Scientist: The target is a YkgJ family cysteine cluster protein from Chloroflexota: MPTPIIANYTLLPRLAAERRAEFEAMREAIEFDGALNNDALDALVESLAAPIAAAVDCTQCANCCRSLDVCLVPDDVPRLASALLIAPDDVMTRYADRARGEAQDEWAVVPEHPCPFLGGTLCTIYAHRPHACRLYPQFTPDFRYNLEDTIEGASTCPIIYNVLVALAERVEPLPYDEDEDG

The starting nanobody is: QVQLQESGGGLVQAGGSLRLSCAASERLSSLSYVGWFRQAPGREREFLAQIRLDGGKIYYAESVKDRTTISRDNAKNTVYLEMNNLNADDTGIYFCAAKRPPGRGFPYGKFYWGQGTQVTVSS

Predicted starting complex, target first:
């Protein structure tokens, strides 16, 4: 029987810790298996993620907005300035941290937790979200080479946790060369 | 950003050995791992070897593990690949790659590639 989807983010620190050894074993098996088809693995992971992402209501969760630095690229600055009705320089001085971003190989971050743009469980600037927020959680491209980061996200994001469980519990073979499930 | 520079490529006789270097722009201890890959013409990049830098655990691709050694010199911020008993199928561009530990942000896509070094095996 498939494991039920867990939407309650408050359970994730315990649940992810309980499965950590299983997730790490999966990473070791996937990351170094030269016979796996990389693009087909990405397609498989996206196919597992789609129904899980549809089932988890982020407007009731918002845990990434409470927990993580929001990564910024330069193009985010004018978008945020427009949304907040302030000058671009004010976006940088009031919300951004370049040094902390650079330490993480990001152009800048919004380091405040919870995110200053979070209202309850809703983003107050949703239509103007930074690029990183539009993609999160991101599983591909190159899922296998980023699996360490994805595993760390399992204690924060219900979508990440459930995708990793679905992949770890999968009985069908992973896609090797000559697979066509892409 | 982590910058990686491979060196040590060139023409090698079949049955010979290669010794490649990957010099990192920062201390190896700031990285999760450094790995070696190769790409033959018309093929996808193929994993060869990896060394975890937070405990030294080493992984090899099954197809090459009997003739391949990965090692490091922390003082020089350099990771090495040695491969013996080369044949024509070993011809390709050899890349090193590095990954940083997860950060506190949206930590996707921080996998850094070197420029690659050509290895050509002749009979």
């Amino acid at each position: 029987m498939p494991t039920p989807i867990i939407a309650n983010y408050t359970l994730l620190p315990r649940l992810a810790a309980e499965r950590r050894a299983e997730f790490e074993a999966m990473r070791e098996a996937i990351e170094f298996d030269g016979a796996l088809n990389n693009d087909a693995l990405d397609a498989l992971v996206e196919s597992l993620a789609a129904p899980i992402a549809a089932a988890v209501d982020c407007t009731q969760c918002a845990n990434c907005c409470r927990s993580l630095d929001v990564c910024l690229v330069p193009d985010d600055v004018p978008r945020l300035a427009s949304a907040l009705l302030i000058a671009p320089d004010d976006v940088m001085t009031r919300y951004a941290d370049r040094a902390r971003g650079e330490a993480q190989d990001e152009w800048a971050v919004v380091p405040e937790h919870p995110c200053p743009f979070l209202g309850g469980t809703l983003c107050t600037i949703y239509a103007h979200r930074p690029h990183a927020c539009r993609l999160y959680p991101q599983f591909t491209p190159d899922f296998r080479y980023n699996l360490e980061d994805t595993i760390e996200g399992a204690s924060t994001c219900p979508i990440i946790y459930n995708v990793l469980v679905a992949l770890a519990e999968r009985v069908e073979p992973l896609p090797y060369d000559e697979d066509e499930d892409g | 950003q982590v910058q990686l520079q491979e060196s040590g490529g060139g023409l090698v006789q079949a049955g010979g050995s290669l010794r490649l270097s990957c010099a990192a722009s920062e201390r190896l201890s700031s990285l999760s791992y450094v790995g070696w890959f190769r790409q033959a013409p018309g093929r996808e990049r193929e994993f060869l070897a990896q060394i975890r830098l937070d405990g030294g655990k080493i992984y090899y691709a099954e197809s090459v593990k009997d003739r391949t050694t990965i090692s490091r010199d922390n003082a020089k911020n350099t990771v090495y690949l040695e491969m013996n008993n080369l044949n024509a199928d070993d011809t390709g561009i050899y890349f090193c790659a590095a990954k940083r530990p997860p950060g506190r942000g949206f930590p996707y896509g921080k996998f850094y590639w070197g420029q690659g070094t050509q290895v050509t095996v002749s009979s």

How does it sit, with each chain numbered sequentially?

Colleague: CDR3 spreads across the target, with Phe106 among nonpolar side chains and Lys99, Arg100 and Lys110 paired with acids. CDR1 and CDR2 reach the target's helical Glu28, Glu31 and Glu148, while framework phenylalanines meet target Phe32 and Tyr145. All structures and outcomes here are computed, with no experimental confirmation.

Scientist: What happens with Arg52→His and Phe111→Leu in the binder?

Colleague: That variant ranks far lower than the start. Arg52 in CDR2 forms a salt bridge with target Glu148, and Phe111 in CDR3 rests against target Tyr145. The variant cannot be placed reliably, so contacts cannot show which edit is responsible.

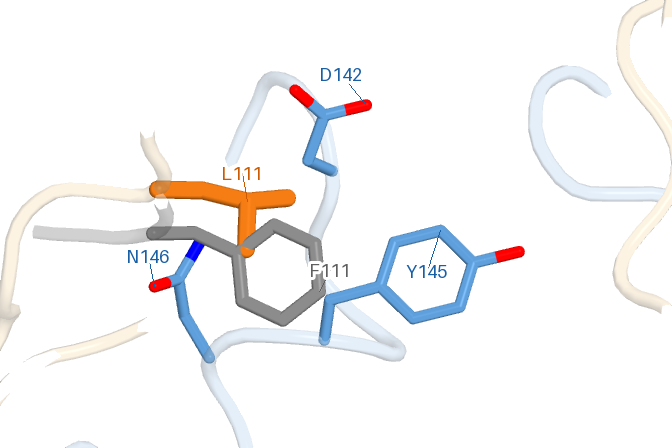
Phe111→Leu near target Tyr145 and Asn146, with the old side chain gray, the new one orange and target residues blue. Dashes in these pictures mark polar contacts in a single prediction; the discussion ignores those that don't recur across predictions.

Scientist: And Tyr108→Ile in CDR3?

Colleague: It ranks lower than the start. Tyrosine lies against target Gln138 and Asn146 and hydrogen-bonds to the backbone of target Thr140 and Pro141. Isoleucine meets target Asp149 instead. The site probably favors a long ring with a polar tip, and isoleucine has neither feature.

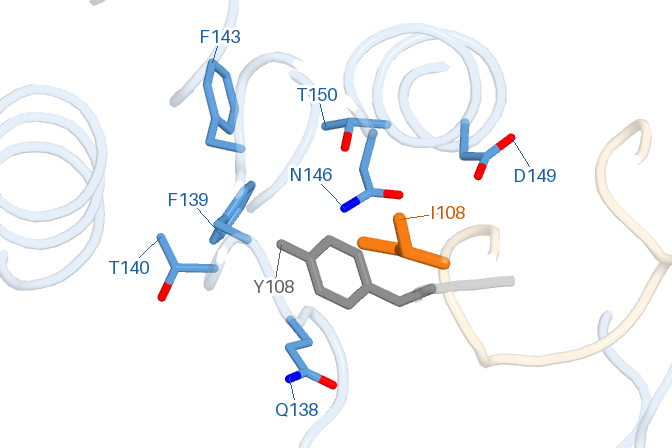
Tyr108→Ile beside target Gln138, Thr140, Asn146 and Asp149.

Scientist: What about Ser32→Arg with Tyr33→Ala in CDR1?

Colleague: The pair ranks higher and becomes the current lead. Where serine hydrogen-bonds to target Glu148, arginine forms salt bridges with Glu148 and Asp149. Alanine gives up tyrosine's hydrogen bond to target Glu31, which now pairs with binder Lys99. A long, positive side chain plausibly suits this acidic patch, though the edits are not separated here.

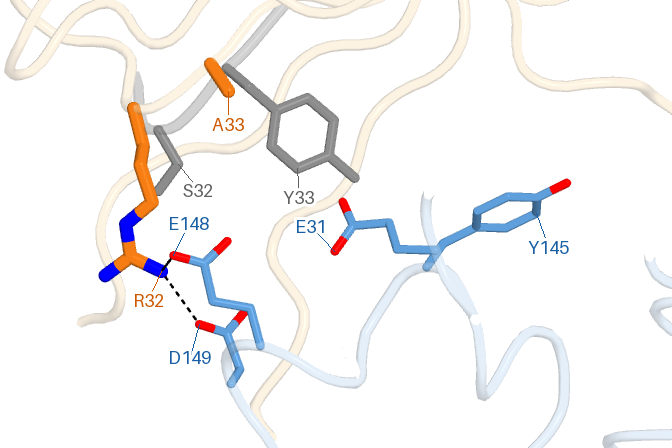
Ser32→Arg and Tyr33→Ala with target Glu31, Glu148 and Asp149.

Scientist: Suppose that lead takes Arg32→Ser and Phe111→Trp?

Colleague: It ranks much lower. Serine only grazes target Glu148, and arginine's salt bridges are gone. Tryptophan keeps the contact with target Tyr145 and adds a hydrogen bond to its backbone. The lost charge is a likely cause, but the bulkier ring may contribute.

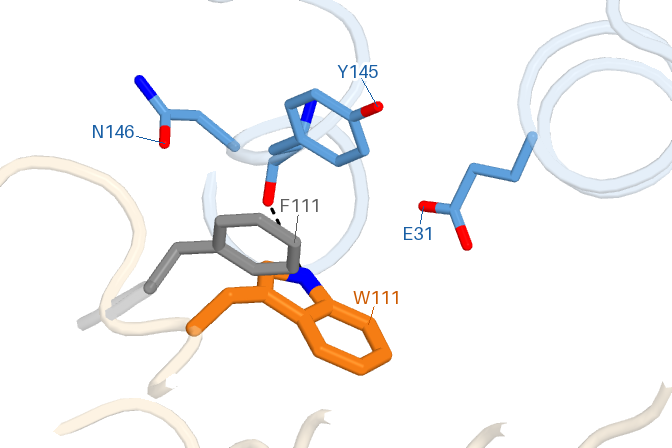
Phe111→Trp near target Glu31, Tyr145 and Asn146.

Scientist: How does Pro107→Gly in CDR3 fare?

Colleague: This one ranks higher and is carried forward. In the preceding lead, proline leans on target Cys71, whereas glycine only brushes Cys71 and target Glu106. Next door, binder Tyr108 gains contact with target Phe139, including a hydrogen bond to its backbone. A more flexible loop may let that tyrosine settle better.

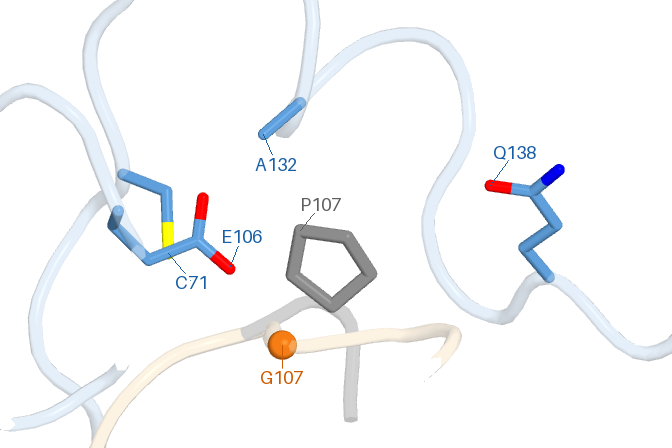
Pro107→Gly beside target Cys71 and Glu106.

Scientist: And Tyr59→Ala in CDR2?

Colleague: Lower than the current lead. Tyrosine covers target Glu28 and Phe32 and hydrogen-bonds to the glutamate. Alanine keeps only the Phe32 contact, presumably because a methyl group cannot span that face of the helix.

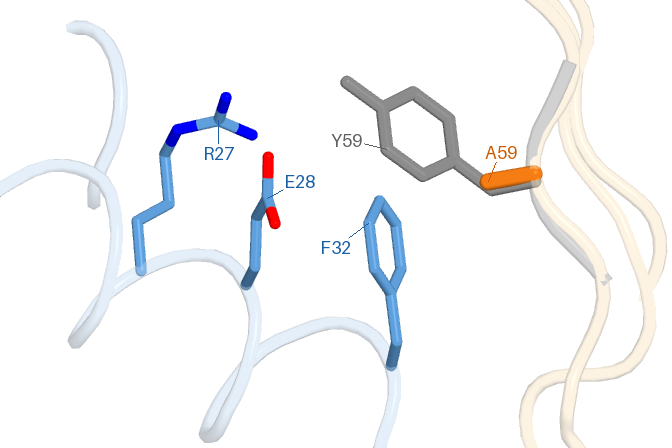
Tyr59→Ala with target Arg27, Glu28 and Phe32.

Scientist: What do Phe106→Leu and Gly107→Pro do together?

Colleague: The ranking is about level, so the current lead stays. Phe106 nestles among target Cys64, Leu68, Ala132, Cys133 and Tyr136, with a backbone hydrogen bond to target Asp69. Leucine merely skims target Asp69 and Cys71, and proline has no stable contact. The contacts don't explain why losing so much costs so little.

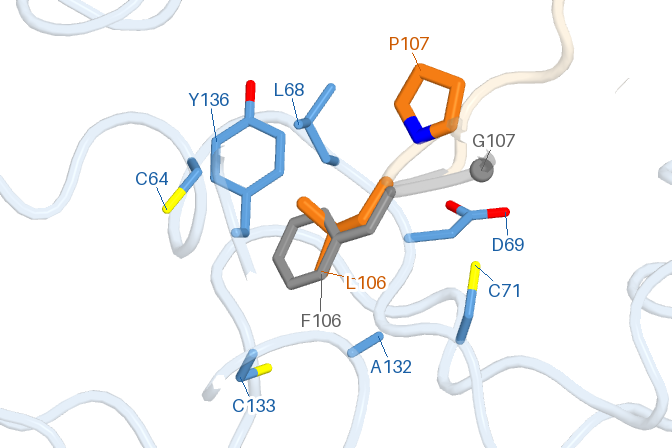
Phe106→Leu and Gly107→Pro among target Leu68, Asp69, Cys71 and Tyr136.

Scientist: What about Arg32→His with Tyr108→Thr?

Colleague: Together they rank far lower. Histidine, usually neutral, hydrogen-bonds to target Glu148, but in the current lead arginine forms salt bridges with target Glu148, Asp149 and Glu152. The short threonine loses tyrosine's hydrogen bonds to the target backbone from Phe139 to Pro141. Either loss could matter.

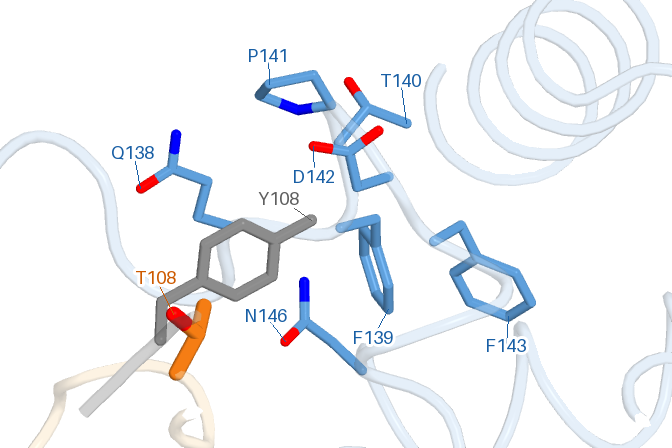
Tyr108→Thr beside target Gln138, Phe139, Thr140 and Pro141.

Scientist: And Tyr112→Gly, at the end of CDR3?

Colleague: That ranks lower. Tyrosine hydrogen-bonds to target Asp105, while glycine makes no lasting contact. The missing bond may account for it, or glycine may loosen the base of the loop.

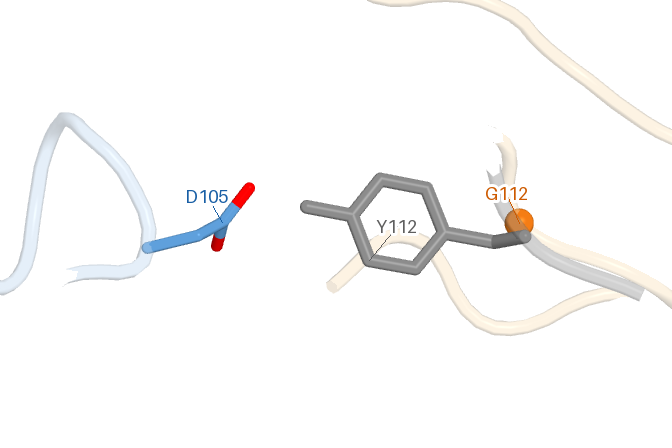
Tyr112→Gly near target Asp105.

Scientist: How about Gly105→Leu and Tyr108→Glu, both in CDR3?

Colleague: The variant comes out lower. Leucine lies against target Cys71 and Gln104, but glycine's backbone hydrogen bond to Gln104 disappears. Glutamate hardly reaches target Glu106 and Gln138, giving up tyrosine's hold on the target loop. An acid seems ill suited to this already acidic surface, although neither edit is isolated.

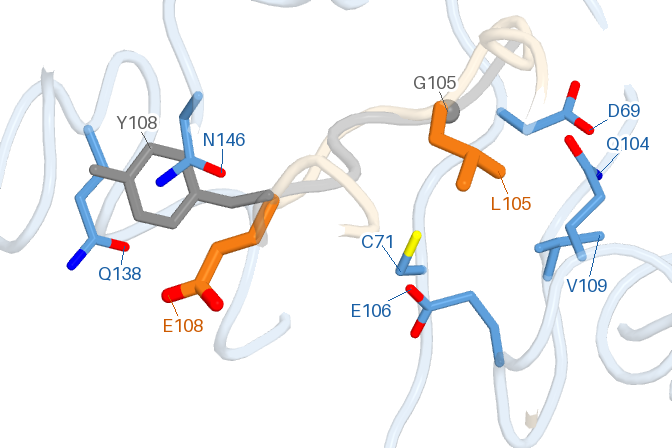
Gly105→Leu and Tyr108→Glu with target Cys71, Gln104, Glu106 and Gln138.

Scientist: What follows from Arg32→Tyr with Gln50→Trp?

Colleague: A much lower rank. Tyrosine touches and hydrogen-bonds to target Glu148 but cannot form arginine's salt bridges. In CDR2, tryptophan meets target Phe32, as glutamine does. Binder Tyr59 also lets go of target Glu28. This pair alone cannot apportion the drop.

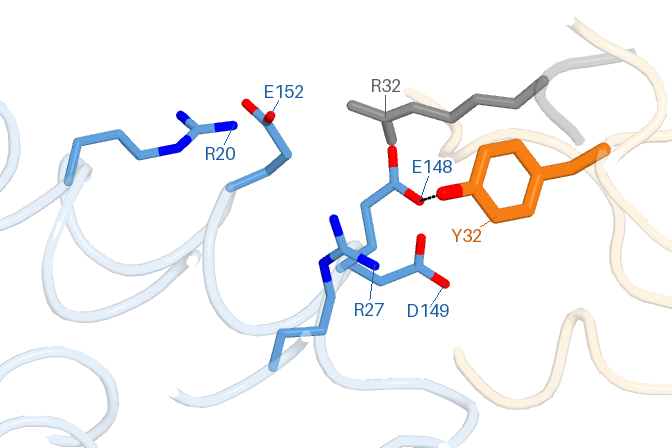
Arg32→Tyr near target Arg27, Glu148, Asp149 and Glu152.

Scientist: And Arg32→Tyr by itself?

Colleague: It also ranks far lower than the current lead, so a large drop does not require the tryptophan. Again the salt bridges give way to a hydrogen bond with target Glu148, and binder Tyr59 loses target Glu28. Alongside the serine and histidine variants, this suggests that position 32 needs positive charge as well as hydrogen bonding.

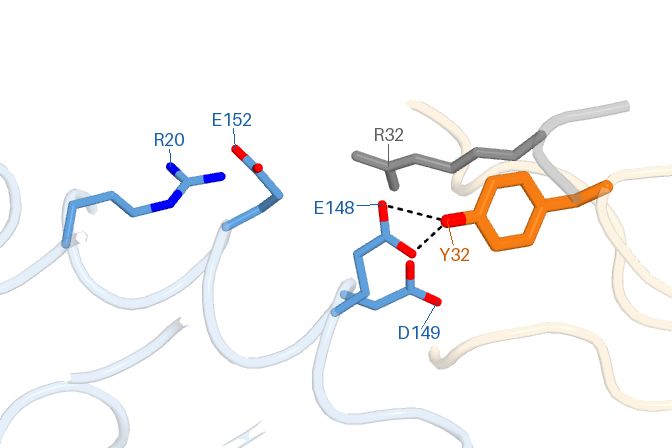
Arg32→Tyr with target Arg20, Glu148, Asp149 and Glu152.

Scientist: What does Lys99→Tyr do, at the start of CDR3?

Colleague: It sends the design far lower. In the current lead, lysine bridges target Glu31 and Glu148. With tyrosine, the prediction settles on no dependable arrangement, so there are no new contacts to read. A bulky neutral ring is probably a poor substitute for a positive charge between acids.

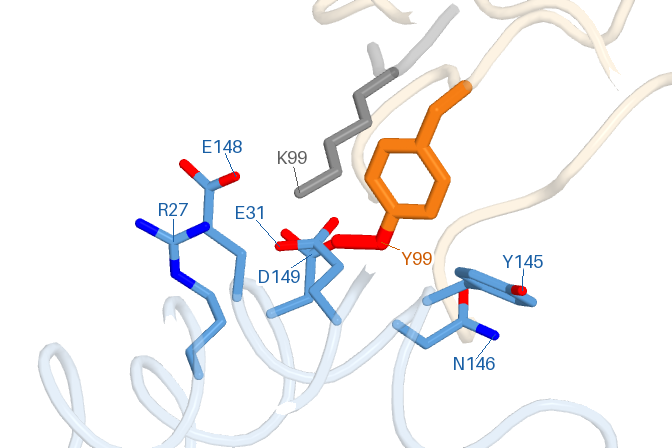
Lys99→Tyr among target Glu31, Tyr145, Glu148 and Asp149.

Scientist: And Arg52→Lys with Tyr112→Asp?

Colleague: That combination ranks much lower. Lysine preserves the salt bridge to target Glu148, but aspartate replaces tyrosine's hydrogen bond to target Asp105 with a nearby like charge. Binder Lys99 also trades target Glu31 for Asp149. Repulsion at Asp105 is a plausible cause, though the lysine edit may share the cost.

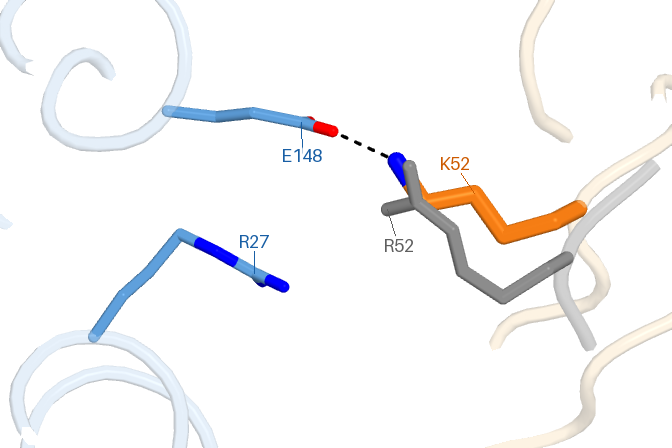
Arg52→Lys beside target Arg27 and Glu148.

Scientist: How do Ala33→Tyr and Pro102→Leu fare?

Colleague: They rank higher, and both enter the current lead. In CDR3, proline only skims target Asp149 and Glu152, whereas leucine sits against them, probably along their carbon stems. The restored Tyr33 lightly touches target Tyr145 and Glu148, where alanine has no stable contact. Binder Lys99 gains hydrogen bonds to the target's Tyr145 backbone and Asn146, plus a salt bridge to Asp149, though binder Arg32 loses target Glu152. A closer fit along this helix may explain the gain, but neither edit can take sole credit.

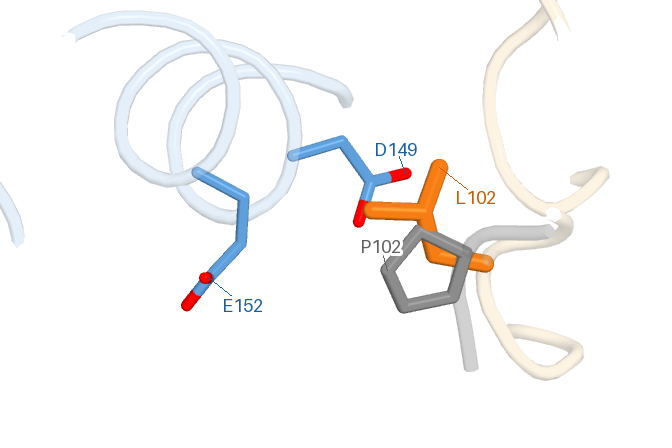
Pro102→Leu beside target Asp149 and Glu152.

Scientist: What about Lys57→His with Phe111→Lys?

Colleague: Far lower than the current lead. In CDR2, histidine loses only lysine's faint contact with target Asp179. Lys111 scarcely reaches target Tyr145, against which phenylalanine fits closely. Losing that aromatic contact looks the likelier cause, but the edits come together.

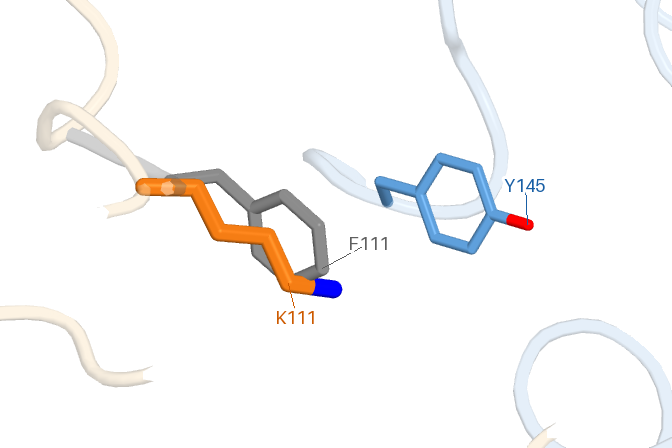
Phe111→Lys near target Tyr145.

Scientist: Which design is best overall?

Colleague: The one carrying Ser32→Arg, Pro102→Leu and Pro107→Gly, with position 33 back to tyrosine. It ranks far higher than the start, and its interface is predicted with confidence.

Its sequence is: QVQLQESGGGLVQAGGSLRLSCAASERLSSLRYVGWFRQAPGREREFLAQIRLDGGKIYYAESVKDRTTISRDNAKNTVYLEMNNLNADDTGIYFCAAKRPLGRGFGYGKFYWGQGTQVTVSS

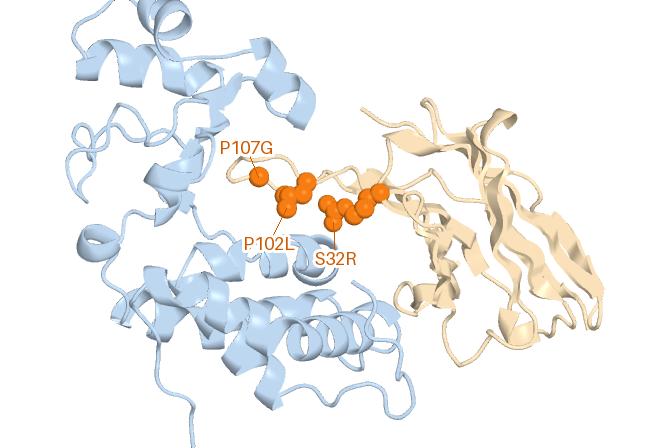
The final complex, with the target pale blue, the binder pale orange and side chains that differ from the start as orange spheres.

Scientist: So what does this target want from a binder?

Colleague: The predictions favor positive side chains facing the acidic helix around target Glu148 and Asp149, supplied by binder Arg32 and Lys99, with Arg52 alongside. They favor tyrosine at binder position 108, where it can hydrogen-bond to the target's loop backbone, at Gln138 in the final design. Binder Tyr59 and Tyr112 each outrank a small replacement. Phe111 against target Tyr145 also looks worth keeping, though that evidence comes only from paired edits.

Within CDR3, they favor a flexible glycine at 107, and leucine at 102 when accompanied by Tyr33 in CDR1. Binder Phe106 makes broad contact, yet its importance is unproven. The changes to avoid are removing the positive charge at binder position 32 or 99, shrinking the aromatics at 59, 108, 111 or 112, and probably placing an acid at 108 or 112, near the target's own acids.